Scientist: The target, an MmcQ/YjbR family DNA-binding protein from Alphaproteobacteria, presents exposed hydrophobic side chains among lysines and open backbone groups. How does a minibinder cover the greasy parts while satisfying the polar ones?

The target sequence is MTPVEIETFAMALPDATKITLWRRQDVYKVRGKVFAICETDSLSFKATGIAYAVLVQDGPGRPAPGFVPGHWVNMPLSEVAPDDAADWIATSYRLAAAGLSKTARAELGIG

The starting binder, 85 residues long, is SLFRELLMLPDKLFDLVVNIIDEAQKRGGSGFIDDLVEDLLEAFKKGYKKYGEEKTYEIFKKFALKHAGKDPKIRRVVEKVIRRQ

A model of the two together, with the target as the first chain:
Amino acid sequence: MTPVEIETFAMALPDATKITLWRRQDVYKVRGKVFAICETDSLSFKATGIAYAVLVQDGPGRPAPGFVPGHWVNMPLSEVAPDDAADWIATSYRLAAAGLSKTARAELGIG
Amino acid sequence: SLFRELLMLPDKLFDLVVNIIDEAQKRGGSGFIDDLVEDLLEAFKKGYKKYGEEKTYEIFKKFALKHAGKDPKIRRVVEKVIRRQ
């Protein structure tokens, strides 16, 4: 997939905003919470549990480094299919928005 | 890279730093961003193991304000982002 295709999926989500850091990272946020990051050749998103294990341990996903146990997956864009991207980005969005107030989550349609 | 090091932060701290960078870029002041981010990462690494996530978040906000405080433009960026959090 391409960064433009990733942008299309990310920006379709409720109240998604885009910023570009250091002219290299397209960062997608909801209410100030980051849910996806697109670089020239990779997509980063949040994943937990079995999904994280499948992508990182059994697949081409790379863990982000961290002091907190990893839940960021970095996926080469060459390994991203459109249906997978849509699912990963939407799941990461829900994970990012989970820390919002009950009112904010209701406004976004995610409970 | 400096961006990849940000992913080491707990989500609340990562979001805070990203939002500081965003606000600074909107105001046209990007020359201080790398130095501020490097100092915030160093402060995090020093404090996180000692204090845990929530207390480190509060200390991190205070450190960001102190570090930015010598330049009113930088301090205003940091204050705005902290208030929105």

Colleague: All the structures and binding effects we discuss are computed rather than measured.

Scientist: What does L7R do in the binder's first helix?

Colleague: It is predicted to bind better and becomes the current lead. Leu7 rests against target Ala64 and Trp72, whereas Arg7 reaches Ile37 and Pro65, hydrogen-bonding to the proline's backbone. A longer, flexible side chain may suit this spot.

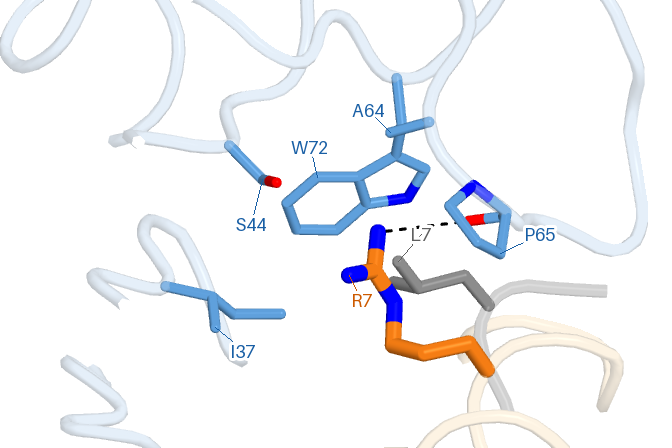
L7R, with the old side chain gray, the new one orange, and target residues including Ile37, Ala64, Pro65 and Trp72 blue. Dashes in these pictures mark polar contacts in a single prediction; some don't hold up in repeat predictions, and the text doesn't count them.

Scientist: And adding M8K with F63I?

Colleague: The pair is predicted to stabilize the complex, and both carry forward. Binder position 8 exchanges packing against target Pro65 for a backbone-to-backbone hydrogen bond with Phe67, and binder Val37 gains contact with target Trp22. Position 63, in helix 4, has no lasting target contact. Neither mutation can take sole credit.

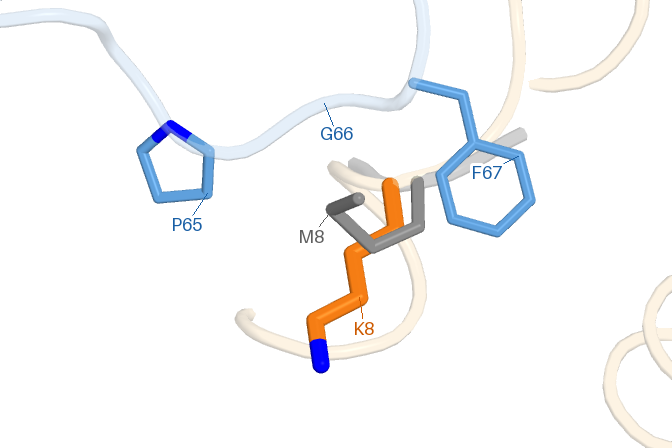
M8K beside target Pro65, Gly66 and Phe67.

Scientist: What about F3Y with K8M?

Colleague: Predicted binding is about the same, so the lead stays. In helix 1, Tyr3 keeps the phenylalanine's contacts with target Leu21, Trp22 and Gln25 but loses Ile37. Met8 gives up the backbone bond and only grazes target Gly66.

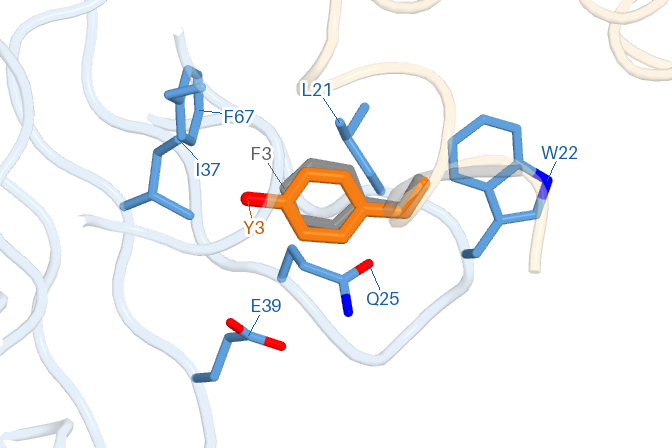
F3Y near target Leu21, Trp22, Gln25 and Ile37.

Scientist: How does F44Y with I59V fare?

Colleague: That mutant is predicted to bind far worse. Phe44, in helix 3, lies against target Phe67, and Tyr44 loses that contact, perhaps because its hydroxyl is costly to bury. Position 59 makes no steady target contact, though its mutation could affect the binder's fold.

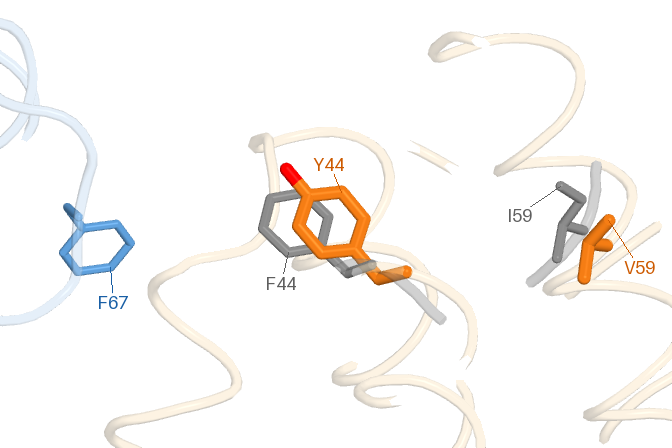
F44Y and I59V with target Phe67.

Scientist: Suppose F3Y comes with N19Y?

Colleague: Together they are predicted to destabilize the complex greatly. Asn19, in helix 2, hydrogen-bonds to target Lys29 and the Gly32 backbone; Tyr19 does neither, and binder Phe44 also leaves target Phe67. Tyr3 keeps its packing and is tolerated alongside K8M, so N19Y is the likelier cause.

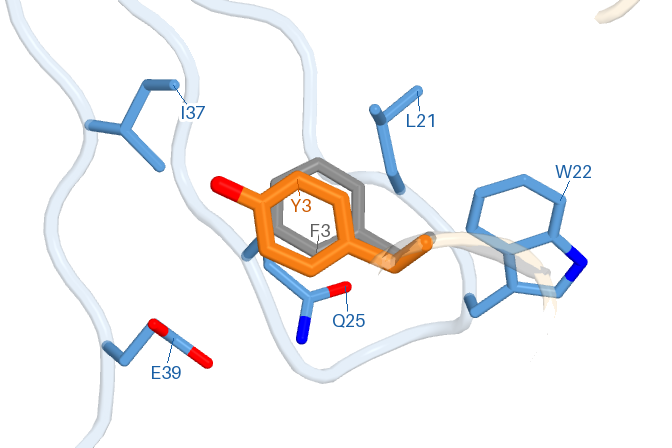
F3Y among target Leu21, Trp22, Gln25, Ile37 and Glu39.

Scientist: What happens with R7M?

Colleague: Predicted binding hardly changes, and Arg7 stays. Either side chain lies against target Pro65, suggesting that reach matters more here than charge.

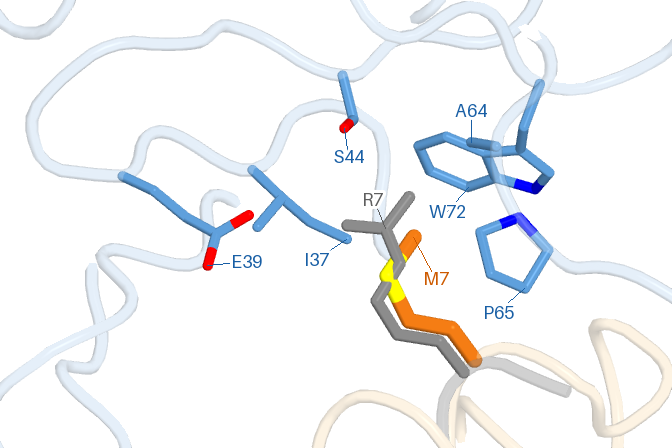
R7M near target Ile37, Pro65 and Trp72.

Scientist: And R7A with F44L?

Colleague: This mutant is predicted to bind much worse. Ala7 contacts target Gly66 and Phe67 instead of Pro65. Leu44 loses hold of target Phe67, which now touches binder Phe14. Either smaller side chain could be letting that target loop settle differently.

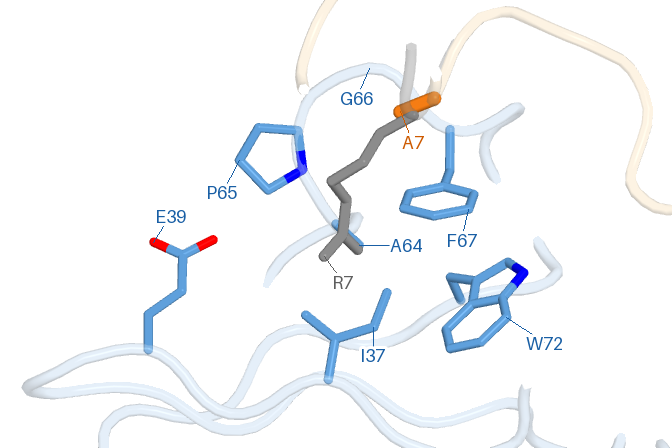
R7A beside target Pro65, Gly66 and Phe67.

Scientist: What do F3H and D22I do together?

Colleague: They are predicted to destabilize the complex severely. The mutant cannot be placed reliably, so its contacts are unknown. In the lead, Phe3 covers a largely hydrophobic patch, while Asp22 in helix 2 touches target Ile19 and forms a salt bridge with Lys29. Histidine is more polar than phenylalanine and isoleucine has no charge, so either could be responsible.

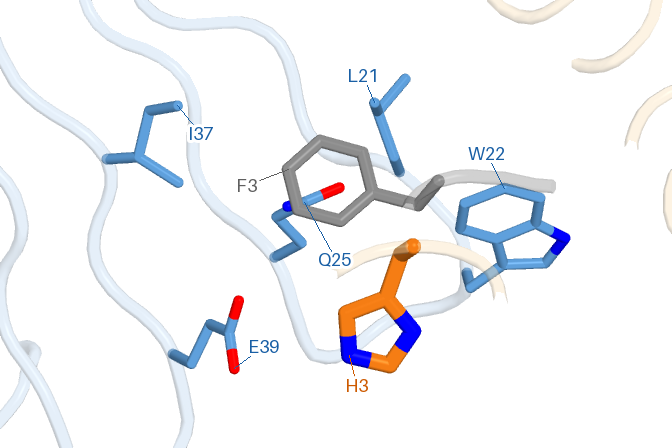
F3H with target Leu21, Trp22, Gln25 and Ile37.

Scientist: How about K8M alone?

Colleague: It is predicted to bind about equally well, and Lys8 is retained. Met8 trades the backbone bond to target Phe67 for packing against Pro65 and Gly66. The earlier paired gain therefore seems not to depend on lysine.

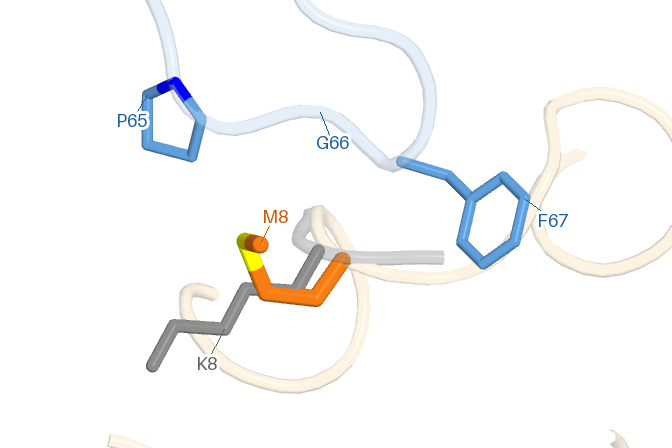
K8M alongside target Pro65, Gly66 and Phe67.

Scientist: What does P10W do?

Colleague: The mutant is predicted to bind far worse. Pro10, in the loop between the first two helices, only brushes target Val68, and no trustworthy arrangement emerges with Trp10. The turn may need proline's rigidity or lack room for tryptophan.

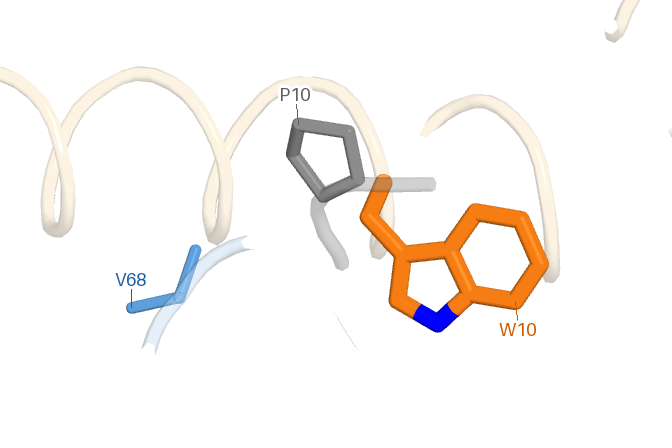
P10W overlaid on the earlier design's pose, near target Val68.

Scientist: And Y57V?

Colleague: Predicted stability of the complex is essentially unchanged, so the lead stands. Neither residue at this helix 4 position steadily touches the target. Binder Phe44 does lose target Phe67, which cautions against explaining the position 44 mutants by that contact alone.

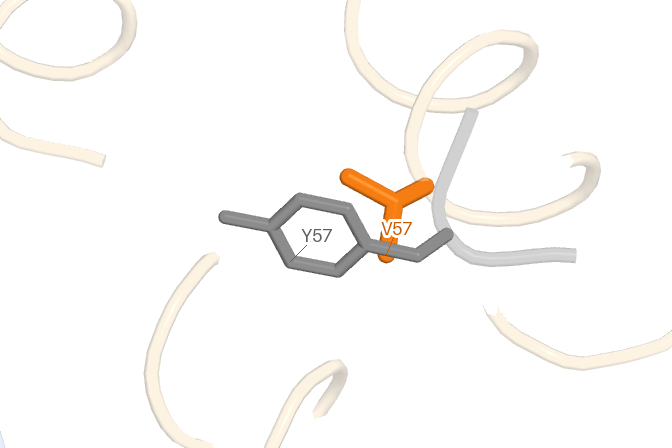
Y57V, with no target residue near enough to draw.

Scientist: What about D15H with D34G?

Colleague: They are predicted to destabilize the complex strongly. In helix 2, His15 preserves the contact with target Lys33 and the hydrogen bond to the Val34 backbone. Gly34, however, loses the aspartate's hydrogen bond to target Trp22 and may loosen helix 3. Binder Asp11 also loses its bonds to target His71 and Trp72, and binder Arg7 slips off target Pro65. The two mutations' effects cannot be separated.

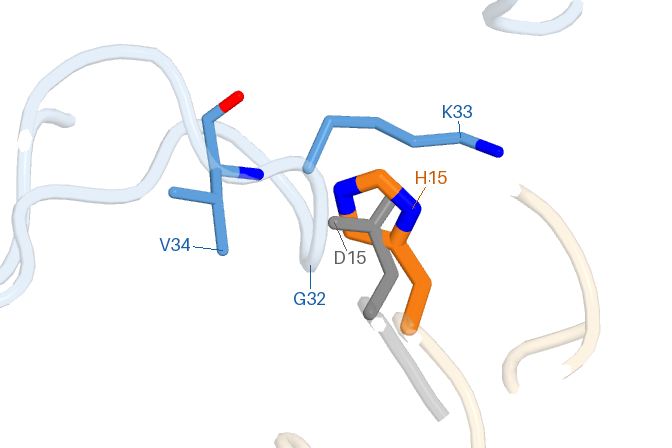
D15H beside target Gly32, Lys33 and Val34.

Scientist: How does L6I with F44N compare?

Colleague: It is predicted to bind much worse. Ile6, in helix 1, still meets target Trp22, although binder Val37 no longer does. Small, polar Asn44 loses target Phe67. Every replacement of Phe44 so far fares badly, which implicates that position, though each comes with another mutation.

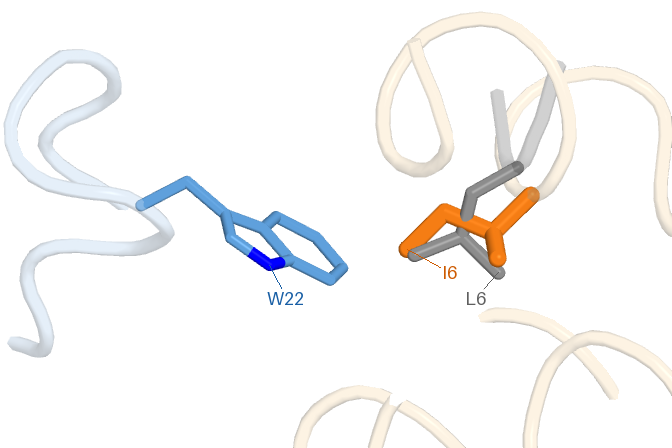
L6I next to target Trp22.

Scientist: What is the effect of Y48M?

Colleague: It is predicted to destabilize the complex. Tyr48, a helical turn from binder Phe44, also touches target Phe67. With Met48, both positions lose that ring, which contacts binder Arg7 and Phe14 instead. An aromatic side chain here probably helps seat it against helix 3.

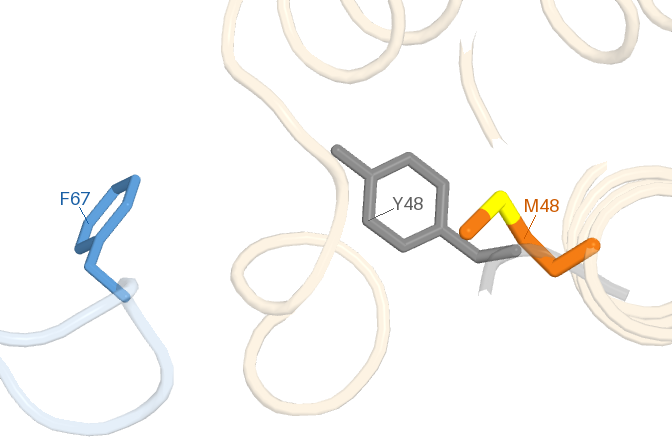
Y48M with target Phe67.

Scientist: And R4M with V18S?

Colleague: This pair is predicted to bind worse. In helix 1, Met4 rests on target Pro65, which Arg4 only skims. In helix 2, Ser18 gives up valine's packing against target Val34, touching Leu21 and hydrogen-bonding to Lys29 instead. Binder Asp15 gains a salt bridge to target Lys29, but binder Asp11 loses target Lys46, His71 and Trp72. The new contacts apparently fail to repay those losses.

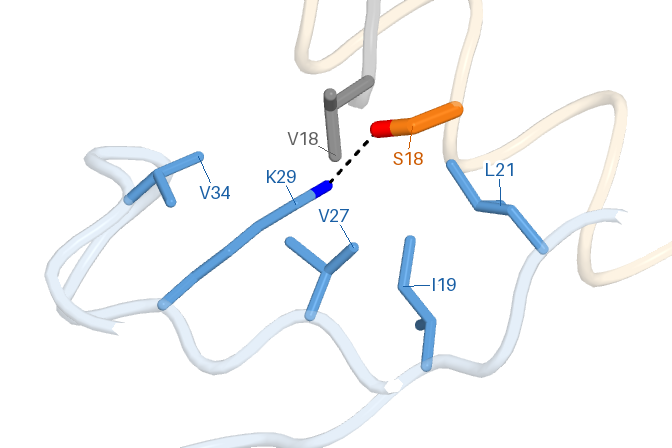
V18S among target Leu21, Val27, Lys29 and Val34.

Scientist: What about G29Q with K80E?

Colleague: The mutant is predicted to bind better and becomes the current lead. Neither loop position 29 nor position 80 in helix 5 steadily touches the target, before or after, so contacts do not explain the gain.

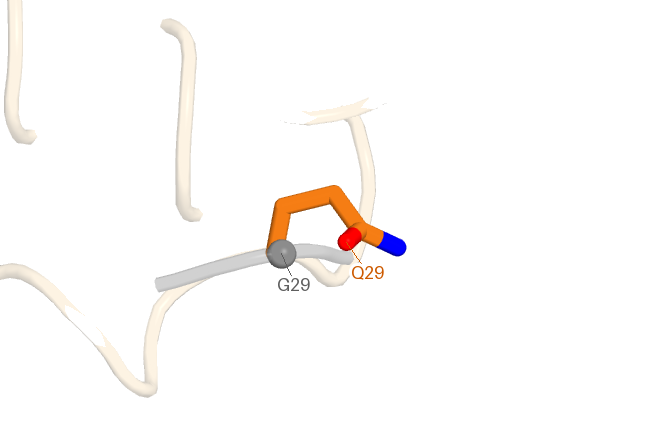
G29Q, with no target residue within drawing range.

Scientist: Which design comes out best overall?

Colleague: The one carrying L7R, M8K, G29Q, F63I and K80E. It is predicted to bind far better than the start, with a confidently modelled interface.

Its sequence is SLFRELRKLPDKLFDLVVNIIDEAQKRGQSGFIDDLVEDLLEAFKKGYKKYGEEKTYEIFKKIALKHAGKDPKIRRVVEEVIRRQ

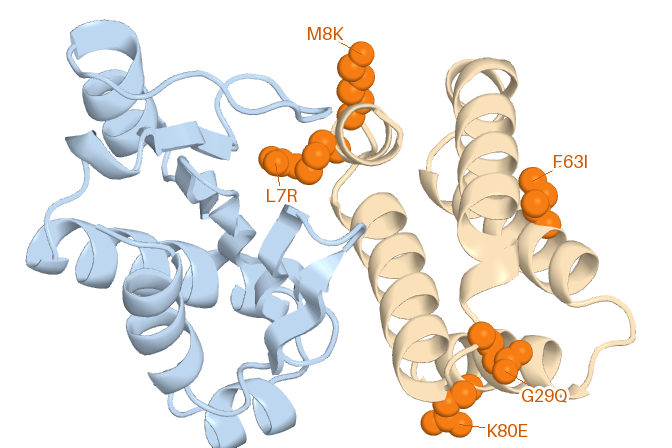
The final complex, with the target pale blue, the binder pale orange and side chains that differ from the start as orange spheres.

Scientist: So what does this target want from a binder?

Colleague: The predictions favor hydrophobic cover for target Leu21 and Trp22, from binder Phe3, Ile21 and their aliphatic neighbors, and for target Val34, from binder Phe14 and Val18. They favor binder aromatics Phe44 and Tyr48 against target Phe67, and a long side chain at position 7, arginine or methionine, reaching target Pro65.

Around that packing, they favor short polar partners: binder Asp11 for target Lys46, His71 and Trp72, binder Asn19 and Asp22 for target Lys29, and binder Asp34 for target Trp22. Binder positions 8 and 57 tolerate the alternatives tried. The predictions argue against tryptophan at 10 and methionine at 48 and, less directly because those mutations come in pairs, against replacing Phe44, making position 18 polar or removing those polar partners.